Designing a minibinder against a RimI-like acetylase

The binder covers a broad surface of the target, a ribosomal protein S18 acetylase RimI-like enzyme from Sinobaca. Helices rich in aromatic residues, methionines and basic side chains form one part of the site, and strands bearing several glutamates form the other. Every structure and outcome here is computed, and none comes from a binding experiment.

Target sequence: MNIRKMTEADIPKVQETAESSWREAYEGLIEKDAQDRFLEYAYSSQMLKMRLKRSVFFVAEEEDVVSGFINVTYPNGDRESVLAALYVRPEYQRMGTGEALFRACFDVLEEADVLTLNVEAENEKGTAFYKKHGFVEVERMEETIGEDTFQSILMKKSFLS

Starting binder, 63 residues: MIEFSKEDGRYYIFDGDDTFITENNVVTLYSDGDKLVFPFSSKTFIKFFLRFFGIDFEKILKR

Modelled complex:
Amino acid sequence: MNIRKMTEADIPKVQETAESSWREAYEGLIEKDAQDRFLEYAYSSQMLKMRLKRSVFFVAEEEDVVSGFINVTYPNGDRESVLAALYVRPEYQRMGTGEALFRACFDVLEEADVLTLNVEAENEKGTAFYKKHGFVEVERMEETIGEDTFQSILMKKSFLS
Amino acid sequence: MIEFSKEDGRYYIFDGDDTFITENNVVTLYSDGDKLVFPFSSKTFIKFFLRFFGIDFEKILKR
């Protein structure tokens, strides 16, 4: 397993991993066509090139596969960052990949007082992972897409002791 | 510093050289001289999308 900063050359493999992770995370929560439209908007080559300039991505590399990736925003003027995405392909889960990706972000987060994220309440593996790493639940929100509803959780990790 | 303003159901969000405009579930992004338009089907997707830029749209809506 090799953790490194993402480059534009990784875009096709990151797109595959993002799709795989969205299918797993939102099965039964968001219709496939709605997932497809969001992925096209947020993970197109053009949009990923733009996001690479404005935020930080790390990829986990296993031979010829991007087994996972993490995306964090730079700390803003209030010293807050967002963990915008953390995805690990199912076949590479429980191998320490998520933890290695999260640890790679610590230099980027040096100026942050707070790191926030949103996670689906139904995602037990994700919520357990974040709680293990010092995130606490701040708020639950009901999300509505068409006739589908699900809960999301706003979680926060404070770097202030 | 993220700045925003509100004008009759339209939100302008300024983040450095990027400008996001939200109205009627459509997000328009002006960046690097480009105009990109994203007709989302719900505010939930707008919240998801803006999060990638570190923008908490939920807080903006509450103001």

The binder meets this surface mainly with a sheet and its first helix. Substitutions always refer to the binder, and each mutant is compared with the parent, the best design so far.

We begin with L36F+F52L. Strand residue L36 touches target Q46, while F52, in the first helix, lies among target F38, A42, Y43, R51 and A84. The mutant ranks about level with the parent, which stays. Leucine keeps only target F38 and R51, and the new ring at 36 adds target M47, so a loss and a gain may cancel.

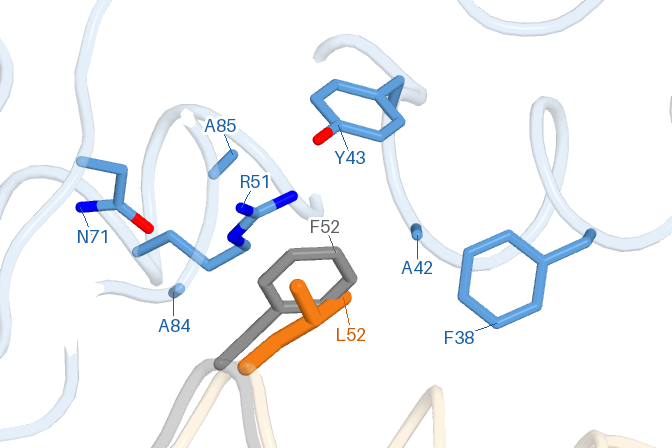
F52L beside target F38, A42, Y43, R51 and A84, with the old side chain gray, the new one orange and target residues blue. Here and below, any dashes link polar atoms that lie close in one sampled model; the text counts only contacts that most of the models share.

In D18E+S31F+F49Y, D18 starts with a salt bridge to target R54, S31 hydrogen-bonds to that arginine and touches target M50, and F49 rests against target A42 and M47. The modelled interface deteriorates sharply. E18 keeps its bridge and Y49 its neighbours, but F31 cannot make the hydrogen bond, and binder D32 loses its own bridge. Disrupted pairing around target R54 is one plausible cause.

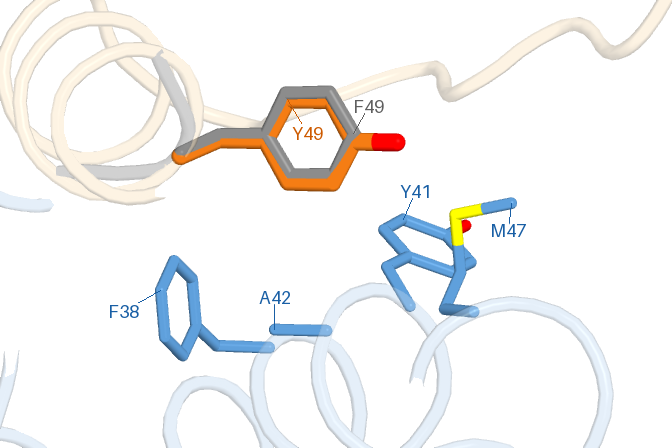
F49Y with target F38, Y41, A42 and M47.

L29F+F45N changes a leucine beside target M50 and a ring surrounded by target W22, I30, A34, F38 and I145. It is predicted to weaken binding greatly. F29 still meets target M50, whereas N45 merely grazes target T144. The likely cost is a hydrophobic pocket left unfilled by a small polar amide.

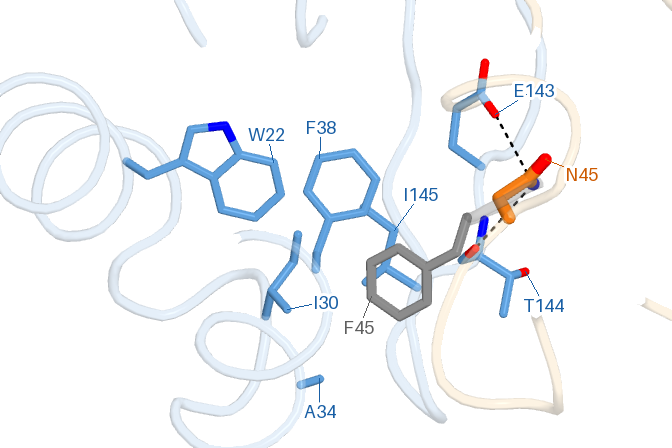
F45N with target W22, I30, A34, F38, T144 and I145.

F38M+F48M replaces two binder rings, the first against target Y41 and M47, the second against target W22, F38 and F150. The mutant is superior by the score and becomes the parent. M38 retains both partners, while M48 keeps only target F38. Flexible methionines may fit more comfortably, but the contacts do not explain the gain or say which substitution supplies it.

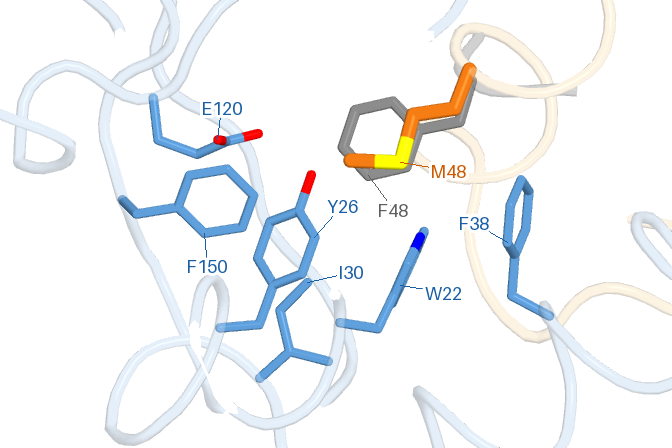
F48M with target W22, F38 and F150.

F49Y+F53Y adds hydroxyls to two rings of the first helix, F49 by target A42 and M47, and F53 by target R54. It ranks far worse. Y49 loses target A42, although Y53 gains target R51. Both mutants containing F49Y have fared badly, suggesting that a hydroxyl is unwelcome there, though neither isolates it.

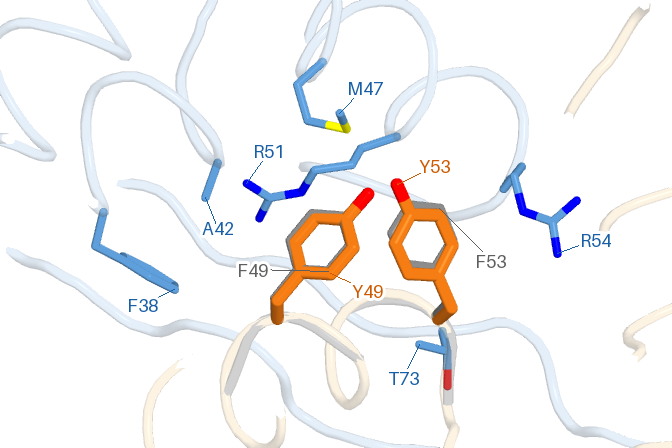
F53Y and F49Y with target A42, M47, R51 and R54.

For L36M+F52N, the parent's L36 touches target Q46 and M50, and F52 contacts target F38, Y43, R51 and A84. The pair is predicted to impair binding. M36 trades target M50 for M47, and N52 retains only target R51, now with a hydrogen bond. Since leucine was tolerated at 52, lost hydrophobic character probably matters more than lost aromaticity.

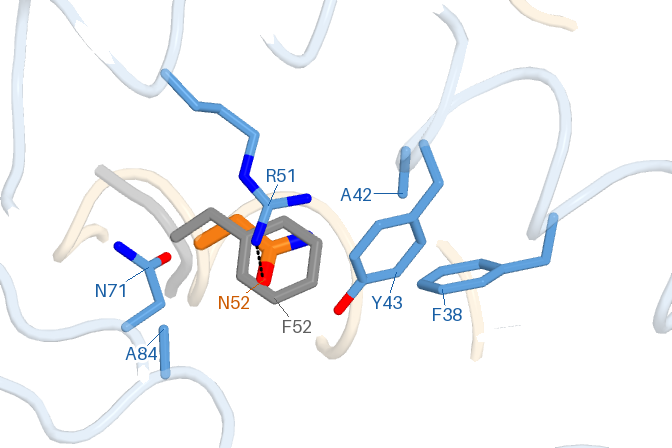
F52N with target F38, Y43, R51 and A84.

R51V+F53Q+G54L alters the end of the first helix. Binder R51 lies against target V82 and hydrogen-bonds to target T116 and N118, F53 meets target R54, and G54 brushes target T73 and V82. The result is far inferior by the score, and no reliable placement emerges. Lost hydrogen bonds, a missing ring or crowding at 54 could each contribute.

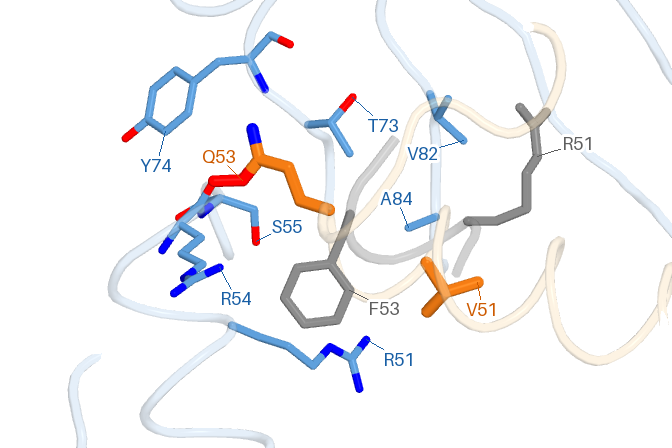
R51V and F53Q with target R51, R54, T73, V82 and A84.

L36F+S41V+F52L revisits the first pair, at target Q46 and M50 and the patch around target Y43, and also changes a loop serine lightly touching target R37 and I145. Predicted binding is essentially unchanged, so the parent stays. F36 adds target M47, V41 settles against target R37, and L52 holds target R51 and A84. Again a smaller hydrophobic residue seems adequate at 52 in this company.

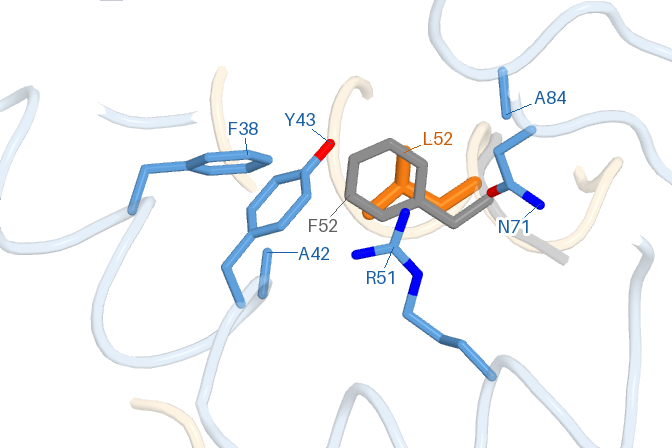
F52L with target F38, Y43, R51 and A84.

K47E+R51M replaces the lysine paired with target E143 and the arginine hydrogen-bonded to target T116 and N118. The modelled interface deteriorates. E47 puts a negative charge next to target E143, and M51 keeps target V82 without the hydrogen bonds. Repulsion and lost polar contacts are both reasonable explanations.

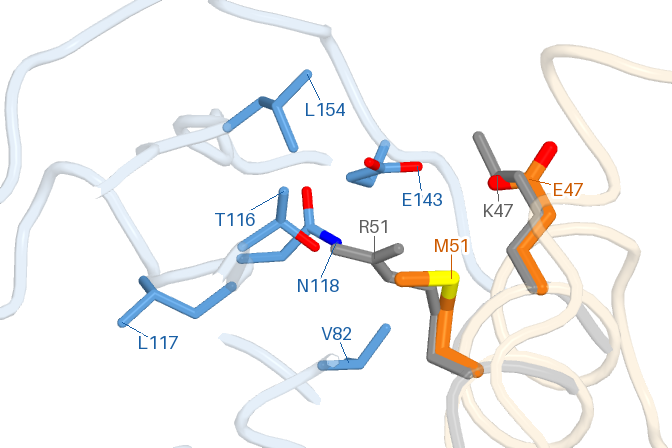
R51M and K47E with target V82, T116, N118 and E143.

In S42D+F52Y+K62R, loop residue S42 adjoins target I145, F52 occupies the patch around target Y43, and K62, in the second helix, pairs with target E139. The ranking hardly moves, and the parent is retained. D42 hydrogen-bonds to the backbone of target G146, Y52 hydrogen-bonds to target Y43, and R62 preserves the salt bridge. The new bonds may only repay the cost of removing water from these groups.

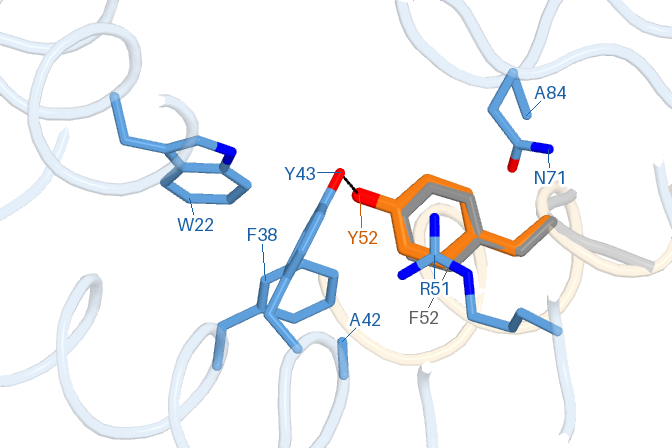
F52Y with target F38, A42, Y43, R51 and A84.

D32S+R51F+E58K changes the aspartate bridging to target R54, the arginine bonded to target T116 and N118, and a glutamate against target M141. This mutant ranks worse, and its binding pose shifts. S32 and K58 make no lasting contact, while F51 lies among target T73, N76, E80 and V82. Losing polar anchors on both sides of the site may permit the movement.

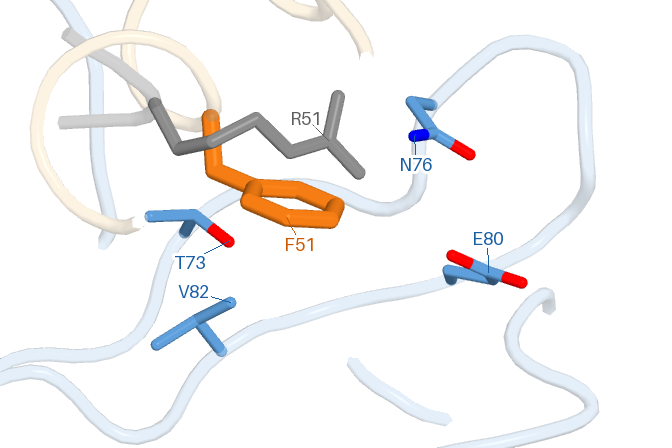
R51F with target T73, N76, E80 and V82, the old binder being superimposed on the new pose.

D32E+S41G+F53W involves two residues that contact target R54, D32 and F53, and the serine skimming target R37 and I145. It is predicted to strengthen binding, and all three substitutions pass into the new parent. The longer E32 bridges to both target K53 and R54, W53 spreads across target M47, R51 and R54, and G41 makes little contact. Better charge pairing and a broad indole against arginines probably help, though their shares are unknown.

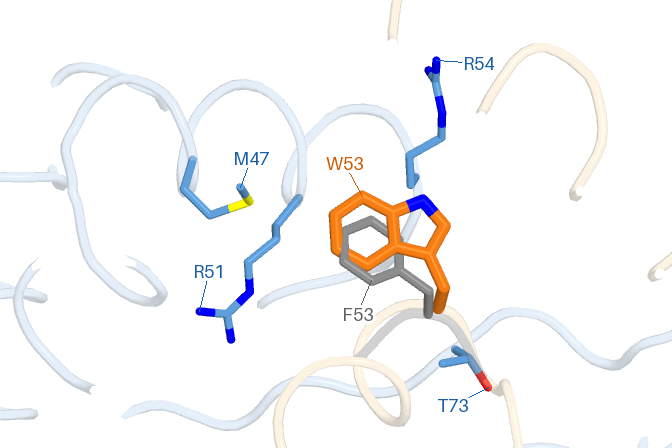
F53W with target M47, R51, R54 and T73.

T44V+F49L+G54A begins from a threonine that touches target I145 and hydrogen-bonds to target E143 and the T144 backbone. F49 covers target A42 and M47, and G54 sits near target T73 and V82. Predicted binding weakens drastically, leaving no trustworthy pose. Valine lacks threonine's hydroxyl, leucine is smaller than the ring, and alanine restricts the backbone more than glycine; any could matter.

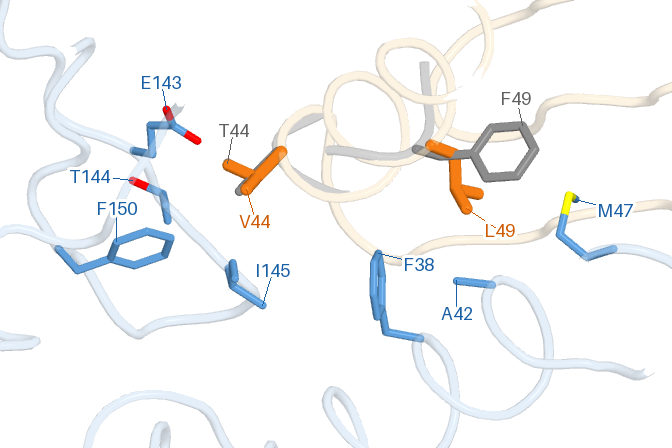
T44V and F49L with target A42, M47, E143, T144 and I145.

M38F+G54H+E58Y changes the methionine against target Y41 and M47, the glycine near target T73 and V82, and a glutamate now only skimming target M141. The mutant is far inferior by the score. The restored ring keeps both partners and Y58 finds no stable one. H54 reaches target T73, N76, S81 and V82, yet contacts elsewhere vanish, perhaps because its bulk disturbs the helix end.

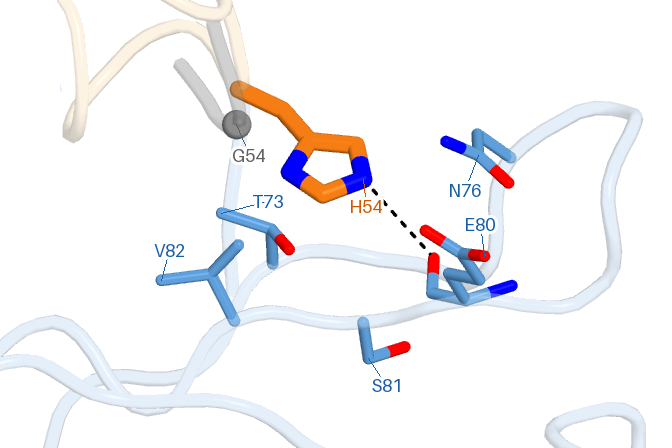
G54H with target T73, N76, S81 and V82.

F49M+W53P replaces the ring over target A42 and M47 and the indole over target M47, R51 and R54. It is predicted to impair binding severely, and the binder cannot be placed with confidence. Proline removes a large contact surface and probably distorts the helix, so we learn little about M49 itself.

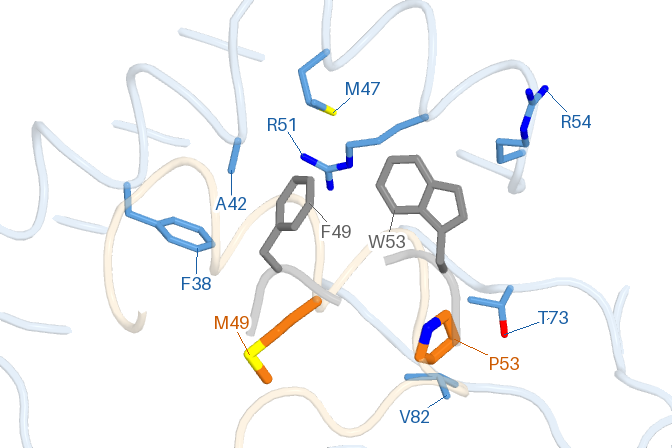
F49M and W53P, superimposed on the parent's pose, with target A42, M47, R51 and R54.

S42N+K62I alters the serine beside target I145 and the lysine paired with target E139. The modelled interface is about as good as before, and the parent stands. N42 keeps its neighbour, while I62 has no persistent partner, suggesting that this salt bridge contributes little.

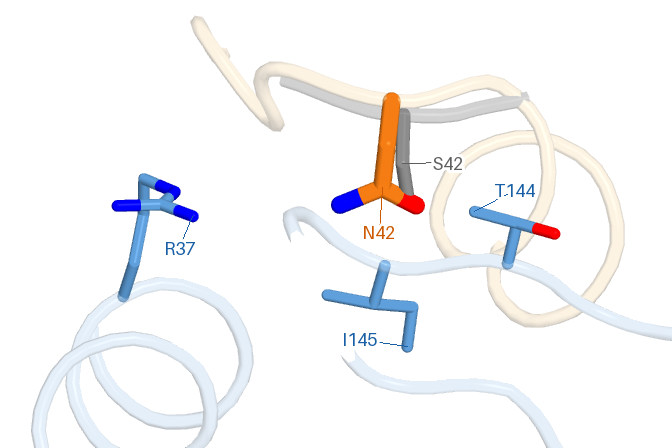
S42N with target R37, T144 and I145.

G41V+F45N+F52M changes the glycine near target R37, the ring in the pocket at target W22, and the ring beside target Y43. It ranks much worse. V41 touches target A34 and R37, and M52 keeps all the old partners, but N45 retains only target F38. As with the earlier F45N mutant, the vacated pocket is the likeliest cause.

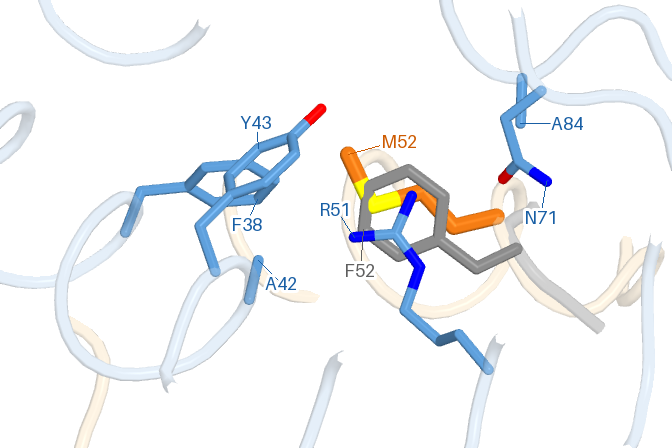
F52M with target F38, A42, Y43, R51 and A84.

The best design overall carries D32E+F38M+S41G+F48M+F53W. It ranks better than the start, and its interface is predicted with confidence.

Final sequence: MIEFSKEDGRYYIFDGDDTFITENNVVTLYSEGDKLVMPFGSKTFIKMFLRFWGIDFEKILKR

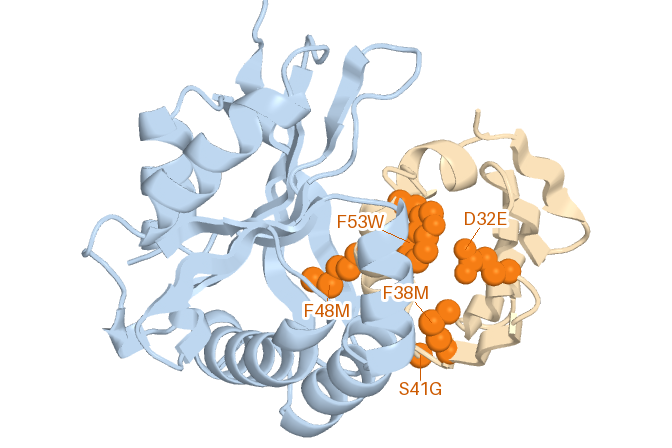
The final complex, with the target pale blue, the binder pale orange and side chains that differ from the start as orange spheres.

What does this target want? Because substitutions came in groups, each preference is an inference. The predictions favor a hydrophobic centre: phenylalanine at binder 45 in the pocket of target W22, I30, A34, F38 and I145, phenylalanine at 49 over target A42 and M47, and tryptophan at 53 against target R51 and R54. Methionines at 38 and 48 are favored as a pair, and position 52 appears to accept phenylalanine, tyrosine or leucine.

Around that centre, they favor binder D18, S31 and E32 facing target K53 and R54, binder T44 and K47 facing target E143, and binder R51 hydrogen-bonded to target N118. Positions 36, 41, 42 and 62 look more permissive. The predictions argue against asparagine at 45 or 52, a negative charge at 47, a hydrophobic replacement for binder R51, proline in the first helix, and giving up F49 or G54.